# Reshaping a nanobody paratope against an ERCC4 domain-containing protein

The target is a bacterial ERCC4 domain-containing protein, possibly a single domain of a longer chain. ERCC4 domains are best known from nucleases that cut branched or damaged DNA.

Target: MGNYTKAPDFYVIKDTREQEGYYFSAYGSCLGMVEQKLDTGDYAIQGLEDKCCIERKGCIEELAINLGKTKHAFLNEIERMKSFPHKFIILEFELSDLVNFPENSRIPEKNKAKLKITGKYMLKCLMEFQLYDDVHVLFCGNKRNGFLTVSSILKRINEMYTVGRKK

The site combines strand residues Lys14, Met33, Val34 and Glu35 with loop residues that include Tyr11, Gly21, Tyr22, Tyr23, Ala26, Leu31 and Gly32. Helical residues Lys143, Arg144 and Phe147 lie at one side. It therefore offers exposed aromatic rings, a strand with free backbone groups, one important acid (Glu35) and a positively charged patch.

The binder is a nanobody, a single antibody domain that reaches its target mainly through three loops, CDR1, CDR2 and CDR3. Residues are numbered sequentially along each chain shown.

Starting binder: QVQLQESGGGLVQPGGSLRLSCAASGSIDNIGQMGWYRQAPGKQREQVATINDNGATYYADSVKGRFTISRDNAKNTVYLQMNSLKPEDTAVYYCNAKTLINDYVYLPSWGQGTQVTVSS

Structure prediction before any mutation:
């Protein structure tokens, strides 16, 4: 009764296309980071690639392009994410940055007047992903908190699929 | 900035061996992971082997048991011993170093690559 199976240690996979992502050093149950191609998402657990899909957006301008100019491609990615039981969009900016877009963006002032996409529209799209596609959308505010959130997600997924929920 | 100087590539027969070296210089105080990637013509660059500053290693399945990575932290140099080489190992081999800005951010540096050709 006193002994229970400890969750195995794991490697984080970072997708080879994720250029400015996180570094995962060996710490606790995480053995470190390896770089492998992922069909969908930016991060996974080696050996559990089909259980969790994590998409990172480092800035609001990237999201605006995804929901505007390249929306067809981005919706196809959301469709692929639906095959995963656990799916996340990690945003390295605040909700207020989204709502006030383009005010705090890096978009040149002359180009802001030409924008067709609004913060309200982007919020609508993100909430539809949560409601219809079961995608967890997390406003982490910055890169550090994005890293901490992804680290926690990956550790919990590893526990869930190996030893189950710990008490 | 980190500069990476690779050496040790060349032409070798199947079953032969090569040893690649990569010396890091410049701003080398916080290099975490170093390693080797390769790219064959028309293919994506792929991870071959990496080694962390604490000595933990990782190998692609295609090279396990044949390749060995090692690191001399005092010299900031990483080595790849490649044994039992196959034609499929033919590629340009790139050294990579990840300089840690903090616990979760890194800047990658890449060497110019060294050609490894395995043919009879």
């Amino acid at each position: 009764m006193g002994n229970y199976t400890k969750a195995p240690d794991f490697y984080v996979i970072k997708d080879t296309r994720e250029q400015e992502g996180y570094y995962f050093s060996a710490y606790g149950s995480c053995l470190g980071m390896v770089e492998q191609k992922l069909d969908t998402g930016d991060y996974a657990i080696q050996g559990l690639e089909d259980k969790c899909c994590i998409e990172r957006k480092g800035c609001i301008e990237e999201l605006a392009i995804n929901l505007g100019k390249t929306k067809h491609a981005f919706l196809n990615e959301i469709e692929r994410m639906k095959s995963f039981p656990h799916k996340f969009i990690i945003l390295e900016f605040e909700l207020s940055d989204l709502v006030n877009f383009p005010e705090n963006s890096r978009i040149p002032e002359k180009n802001k007047a030409k924008l067709k996409i609004t913060g309200k529209y982007m919020l609508k799209c993100l909430m539809e992903f949560q409601l219809y596609d079961d995608v967890h959308v997390l406003f982490c505010g910055n890169k550090r908190n994005g890293f901490l959130t992804v680290s926690s997600i990956l550790k919990r997924i590893n526990e869930m699929y190996t030893v189950g929920r710990k008490k | 900035q980190v500069q990476l100087q690779e050496s040790g590539g060349g032409l070798v027969q199947p079953g032969g061996s090569l040893r690649l070296s990569c010396a890091a210089s410049g701003s080398i105080d916080n290099i975490g992971q170093m390693g080797w990637y390769r790219q064959a013509p028309g293919k994506q660059r792929e991870q071959v082997a990496t080694i962390n500053d604490n000595g933990a290693t990782y190998y692609a399945d295609s090279v396990k048991g044949r390749f060995t990575i090692s690191r001399d932290n005092a010299k900031n140099t990483v080595y790849l011993q490649m044994n039992s080489l196959k034609p499929e190992d033919t590629a340009v081999y790139y050294c990579n170093a990840k300089t840690l800005i903090n616990d979760y951010v890194y800047l990658p540096s890449w060497g110019q690559g060294t050609q490894v050709t395995v043919s009879s």

In the starting model, binder Lys98 in CDR3 forms a salt bridge with target Glu35, and binder Leu100 and Tyr106 sit against target Tyr23. Binder Tyr104 pairs backbone to backbone with target Tyr23 while its ring covers Lys143, Arg144 and Phe147. From the framework, binder Tyr37 and Gln47 hydrogen-bond to Glu35, Gln47 through the target's backbone. In CDR2, binder Tyr58 reaches Val34, Gln36 and Gln46.

Both the structures and the binding outcomes here are computed from modeled complexes of target and binder; none has been measured.

## N52R, Y58F and Y104H

This triple mutant changes two CDR2 residues and one in CDR3, and it is expected to hurt binding badly. The template stays as it was. Before the change, Asn52 makes only light contact with target Tyr23 and Leu31, Tyr58 hydrogen-bonds to Gln36 and Gln46, and Tyr104 lies over the helical patch. Afterward the model finds no reliable placement for the binder, so there are no new contacts to interpret. Y58F removes a hydroxyl and Y104H exchanges a large aromatic ring for a smaller, more polar one, but the three replacements came together and the blame cannot be divided.

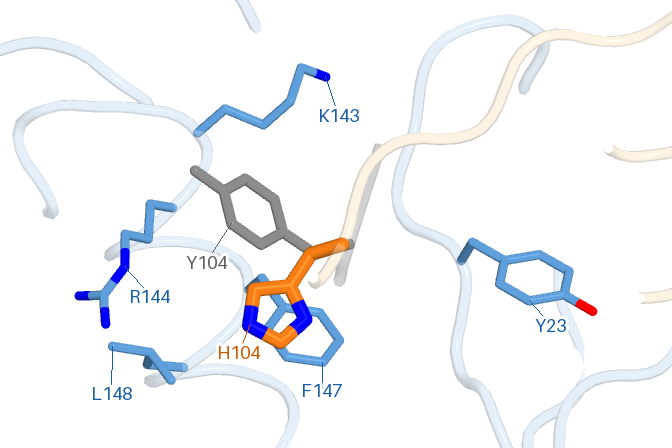
Close-up of Y104H, with the old side chain in gray, the new one in orange and target residues Tyr23, Lys143, Arg144, Phe147 and Leu148 in blue. Only one of the repeated predictions is pictured each time, with dashes for its possible hydrogen bonds; the text goes by what most predictions agree on, which may be fewer bonds.

## A56N

For this single CDR2 replacement, predicted affinity rises, and Asn56 joins the template. The original alanine has no lasting contact with the target. Asparagine reaches far enough to touch target Ala26 and Leu31 lightly, and neighboring Tyr58 now also rests on Tyr11. A likely reason is that a longer, polar side chain makes use of space that alanine leaves empty, although the new contacts are modest.

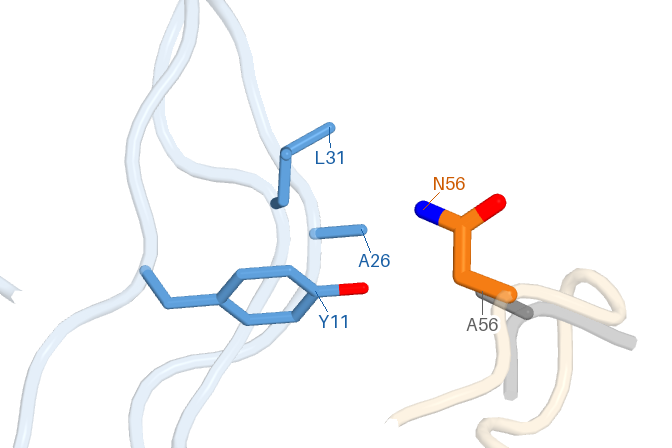
Close-up of A56N with target residues Tyr11, Ala26 and Leu31.

## V105S

Replacing Val105 in CDR3 with serine is expected to help, and Ser105 is carried forward. Both side chains sit against the same target residue, Lys143, so the contact list alone does not separate them. The difference may be one of polarity: a small hydroxyl-bearing side chain should be more at ease than a greasy one beside a charged lysine.

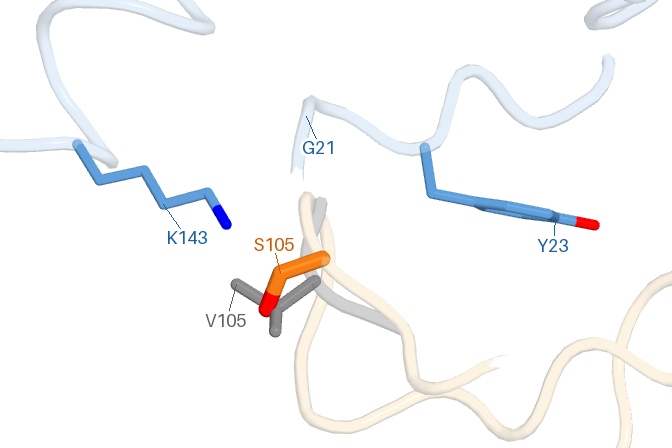
Close-up of V105S with target residues Gly21, Tyr23 and Lys143.

## S105L

Here the same position goes from serine to leucine, and predicted affinity falls. The mutant is set aside and Ser105 stays. Leucine still packs against target Lys143, so contact is kept while polarity is lost, which agrees with the inference drawn from valine. There is also a small rearrangement in CDR1, where the backbone hydrogen bond to target Tyr23 passes from Gln33 to Gly32.

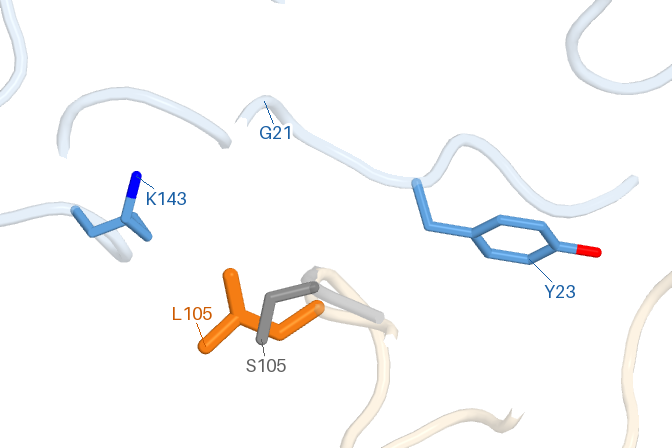
Close-up of S105L with target residues Gly21, Tyr23 and Lys143.

## Y58M, Y104D and S105V

This triple mutant is predicted to bind far worse than the template, which is kept. The binder moves to a different pose. Met58 has no lasting target contact, whereas Tyr58 had touched Tyr11, Val34 and Gln46. Asp104 leaves Lys143, Arg144 and Phe147 for target Gly28 and Ser29, and Val105 only grazes Leu148, Ser152 and Lys155. An acid might look attractive near a basic patch, but a short aspartate cannot replace the broad surface of a tyrosine ring. Because the replacements were made together, that remains a partial explanation at best.

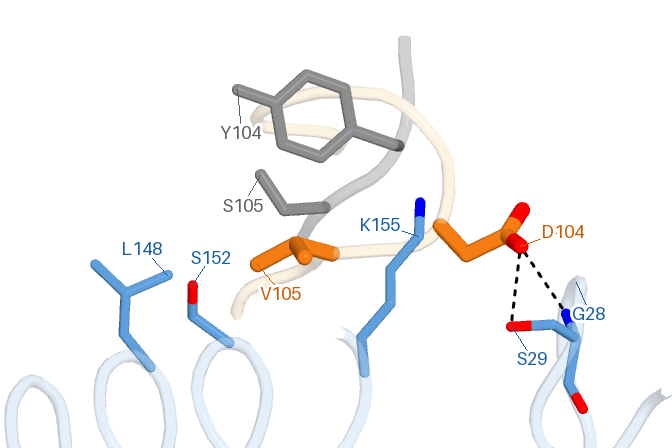
Close-up of Y104D and S105V, the old binder laid onto the new pose, with target residues Gly28, Ser29, Leu148, Ser152 and Lys155.

## N54G, L100S and Y106A

All three replacements shrink a side chain, and together they are expected to hurt binding severely. The template is unchanged. Asn54 touches target Ala26 only lightly, but Leu100 packs against Tyr23, and Tyr106 both hydrogen-bonds to Lys14 and lies against Tyr22, Tyr23 and Met33. In the mutant, the model cannot settle the binder on the site. Losing two sizeable side chains from the aromatic center of the interface is a plausible cause, though the set does not show which loss matters most.

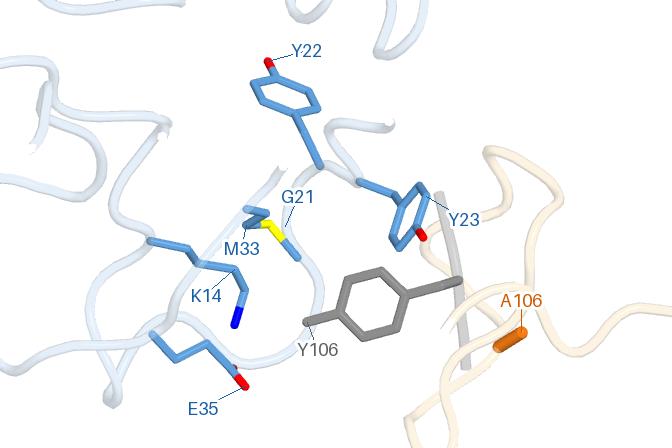
Close-up of Y106A, laid onto the earlier design's pose, with target residues Lys14, Gly21, Tyr22, Tyr23, Met33 and Glu35.

## Y104E

Changing only Tyr104 to glutamate causes a large drop in predicted affinity, and tyrosine is retained. The template's Tyr104 combines backbone pairing to target Tyr23 with packing on Lys143, Arg144 and Phe147. With glutamate, no dependable docked arrangement emerges. This time the effect belongs to one position: a negative charge near two basic residues apparently does not make up for the missing aromatic ring.

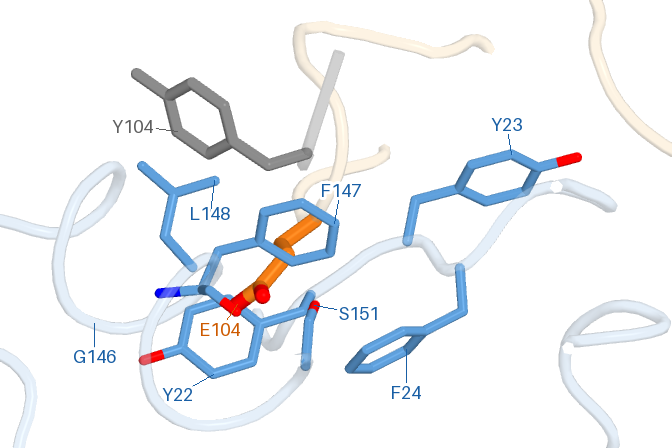
Close-up of Y104E, laid onto the earlier design's pose, with target residues Tyr22, Tyr23, Phe24, Gly146, Phe147, Leu148 and Ser151.

## T57V

Predicted affinity holds about level when valine replaces Thr57 in CDR2, so the template keeps its threonine. The residue's contact with target Tyr11 is a hydrogen bond made by the binder's backbone, and it survives the change. That probably explains the tolerance, since the side chain is not what makes the bond. The model does lose a backbone hydrogen bond from binder Gln33 to target Tyr23, without a clear cost.

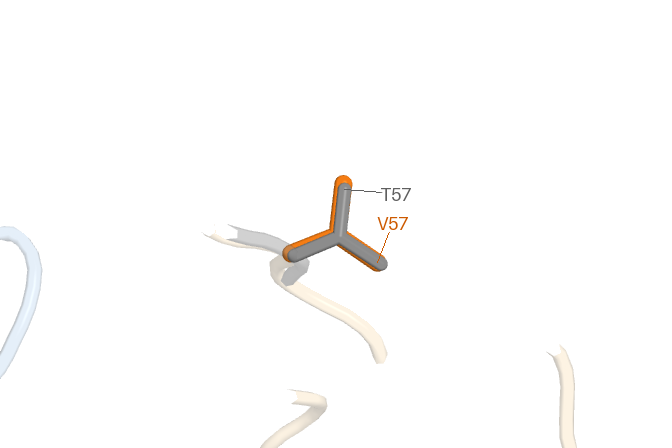
Close-up of T57V, with no target residue close enough to be drawn.

## Y104S

Tyr104 to serine is another single replacement, and the prediction is much weaker binding. Tyr104 remains in the template. Serine is small and polar and has no ring to spread over Lys143, Arg144 and Phe147, and the model again loses a trustworthy pose. Serine and glutamate differ in size and charge; what they share is the absence of an aromatic surface, which is the simplest reading of both results.

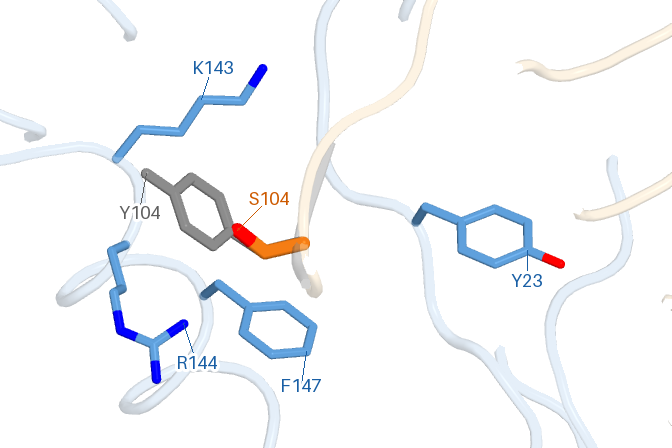
Close-up of Y104S with target residues Tyr23, Lys143, Arg144 and Phe147.

## T99V

This CDR3 replacement is expected to help, and Val99 enters the template. Neither threonine nor valine has a lasting contact with the target, so the interface does not explain the gain. An effect on the loop itself is possible, but nothing in the contacts shows it.

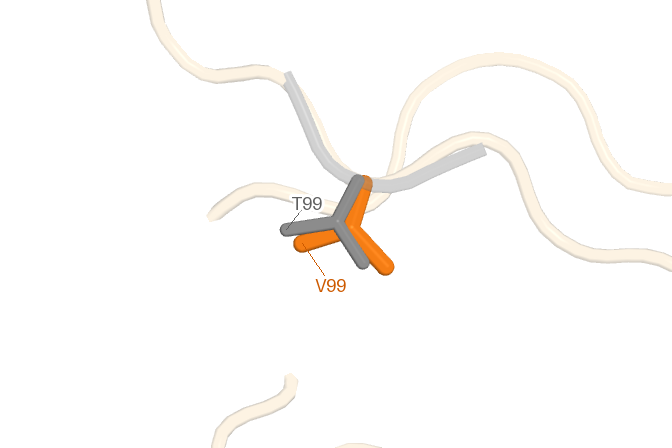
Close-up of T99V, with no target residue close enough to be drawn.

## N54E

Glutamate in place of Asn54 leaves predicted affinity essentially unchanged, and asparagine stays. The longer side chain packs more fully on target Ala26, which asparagine merely brushes. Alanine offers a side chain only a small nonpolar surface and nothing for a negative charge to pair with, so the extra contact may be worth little.

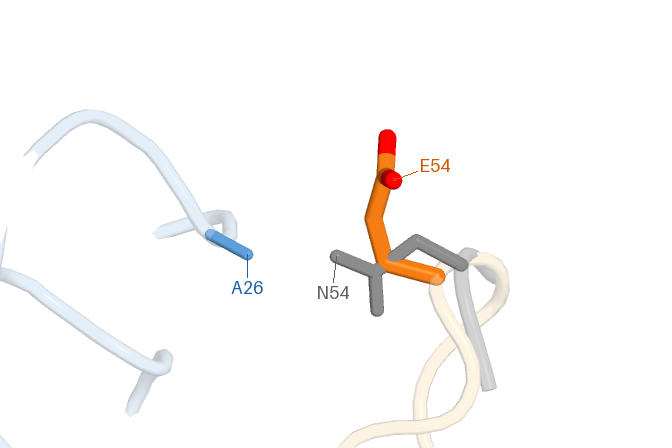
Close-up of N54E with target residue Ala26.

## G32T, D53K and Y58S

With one replacement in CDR1 and two in CDR2, this mutant gains predicted affinity, and all three changes are carried forward. The pose shifts. Thr32 packs on target Tyr23, where glycine had barely reached, and Lys53 forms a hydrogen bond to Tyr23, where aspartate had no steady contact. Ser58 gives up tyrosine's packing on Tyr11, Val34 and Gln46 for a side-chain hydrogen bond to the backbone of Glu35. Elsewhere, binder Gln33 now bonds to Glu35 itself, while Gln47 moves from Val34 to Thr16. The gain belongs to the set, and the contacts cannot say which member supplies it.

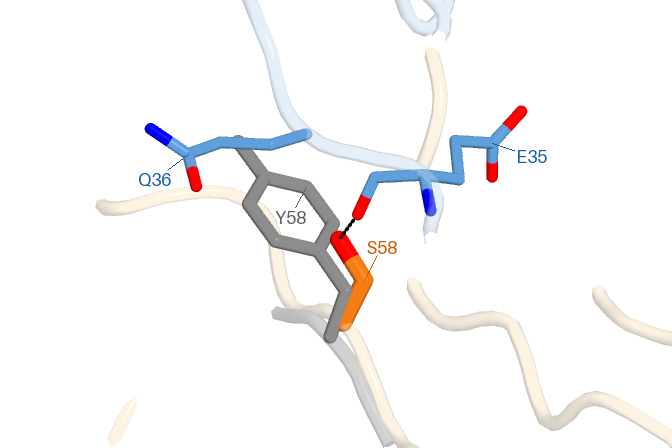
Close-up of Y58S, the old binder laid onto the new pose, with target residues Glu35 and Gln36.

## T32G

This replacement returns position 32 to glycine while keeping Lys53 and Ser58. Predicted affinity rises again, and Gly32 is carried forward. Threonine's packing on target Tyr23 gives way to a backbone hydrogen bond from Gly32 to the same residue. The pose shifts once more: Gln33 bonds to the backbone of Met33, and Gln47 regains both its packing on Val34 and its bond to the backbone of Glu35. Glycine, having no side chain, may simply let the binder sit closer to the strand.

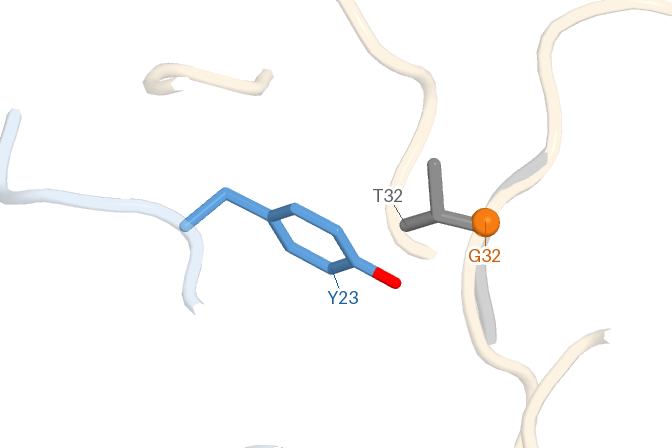
Close-up of T32G, the old binder laid onto the new pose, with target residue Tyr23.

## L100K

A lysine at position 100 is expected to hurt badly, and Leu100 is kept. Lysine still packs on target Tyr23, but the template loses Asn54's packing on Ala26 and Asn56's side-chain hydrogen bond to the backbone of Leu31. The likely problem is a charged group placed where leucine offers a purely nonpolar surface to an aromatic ring.

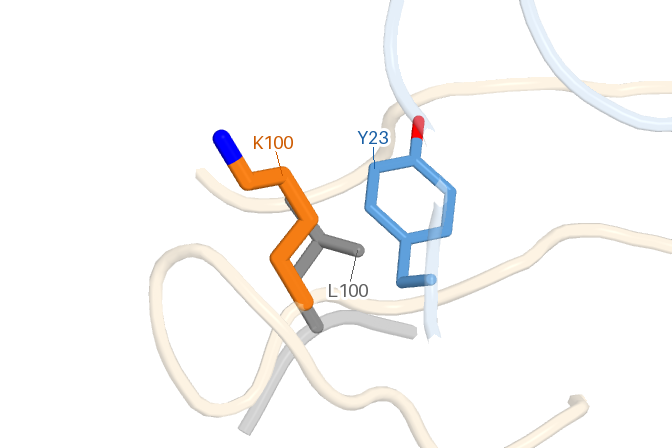
Close-up of L100K with target residue Tyr23.

## Y106F

Removing the hydroxyl from Tyr106 makes little difference to predicted affinity, so the template keeps tyrosine. Phenylalanine loses the hydrogen bonds to target Lys14 and Glu35 but still packs against Lys14, Tyr22, Tyr23 and Met33. The ring therefore seems to matter more here than the hydroxyl.

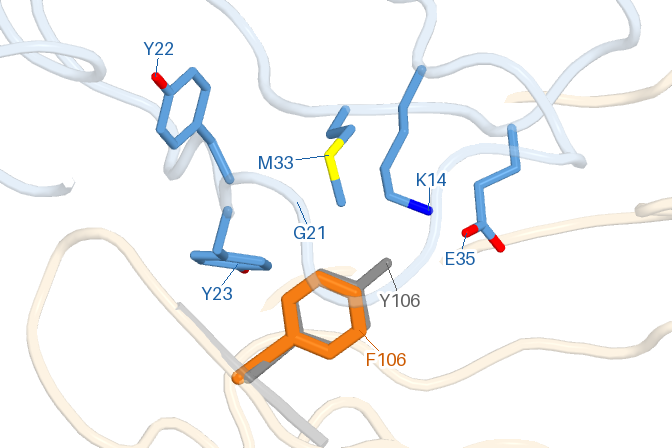
Close-up of Y106F with target residues Lys14, Gly21, Tyr22, Tyr23, Met33 and Glu35.

## G32R, N52G and Y106W

This mutant puts arginine in CDR1, glycine in CDR2 and tryptophan in CDR3, and predicted affinity falls steeply. The template stands. It loses a dependable pose, and with it Gly32's backbone bond to target Tyr23, Asn52's side-chain bond to the backbone of Leu31 and the contacts of Tyr106. Bulk at positions 32 and 106 may be hard to fit, but the three effects cannot be separated.

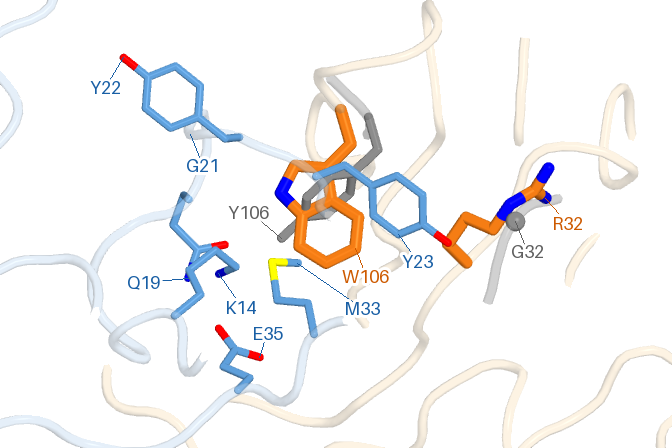
Close-up of Y106W and G32R with target residues Lys14, Gln19, Gly21, Tyr22, Tyr23, Met33 and Glu35.

## The best design

The best design is the template that came out of T32G. It differs from the starting binder by D53K, A56N, Y58S, T99V and V105S, and its predicted affinity is far higher.

Best binder: QVQLQESGGGLVQPGGSLRLSCAASGSIDNIGQMGWYRQAPGKQREQVATINKNGNTSYADSVKGRFTISRDNAKNTVYLQMNSLKPEDTAVYYCNAKVLINDYSYLPSWGQGTQVTVSS

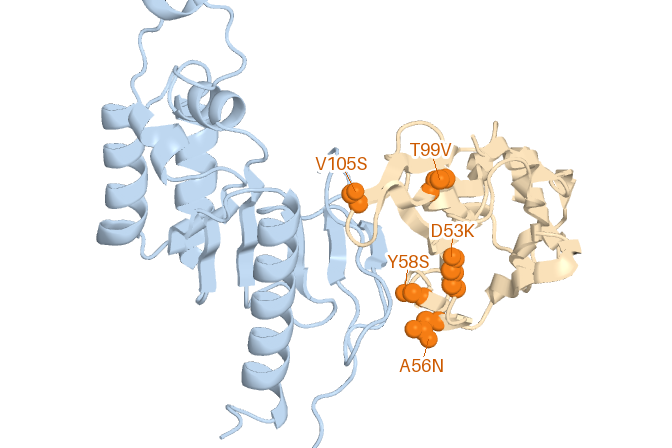
The whole complex, with the target in pale blue, the binder in pale orange and the side chains that differ from the start as orange spheres.

## What this target wants from a binder

The predictions favor a CDR3 that covers target Tyr23 and the helical patch. Position 104 should stay tyrosine: glutamate and serine, each tested alone, are both predicted to be far worse. Position 100 calls for a nonpolar side chain such as leucine, not lysine. Position 106 needs an aromatic ring, with tyrosine and phenylalanine about equal; tryptophan is in doubt, since it was tried only alongside other changes. Beside Lys143, position 105 favors small, polar serine over valine or leucine.

In the template that carries Lys53 and Ser58, glycine at position 32 is favored over threonine. In CDR2, asparagine at 56 is favored over alanine, while 54 and 57 tolerate the single changes tried. Lys53 and Ser58 belong to a favorable set, but their separate worth is unknown. Val99 is favored for reasons the contacts do not reveal.

Binder Lys98, paired with Glu35, and framework residues Tyr37 and Gln47 were never varied, so their importance is inferred from their contacts alone. The clearest things to avoid are losing the ring at 104 and placing a charge at 100.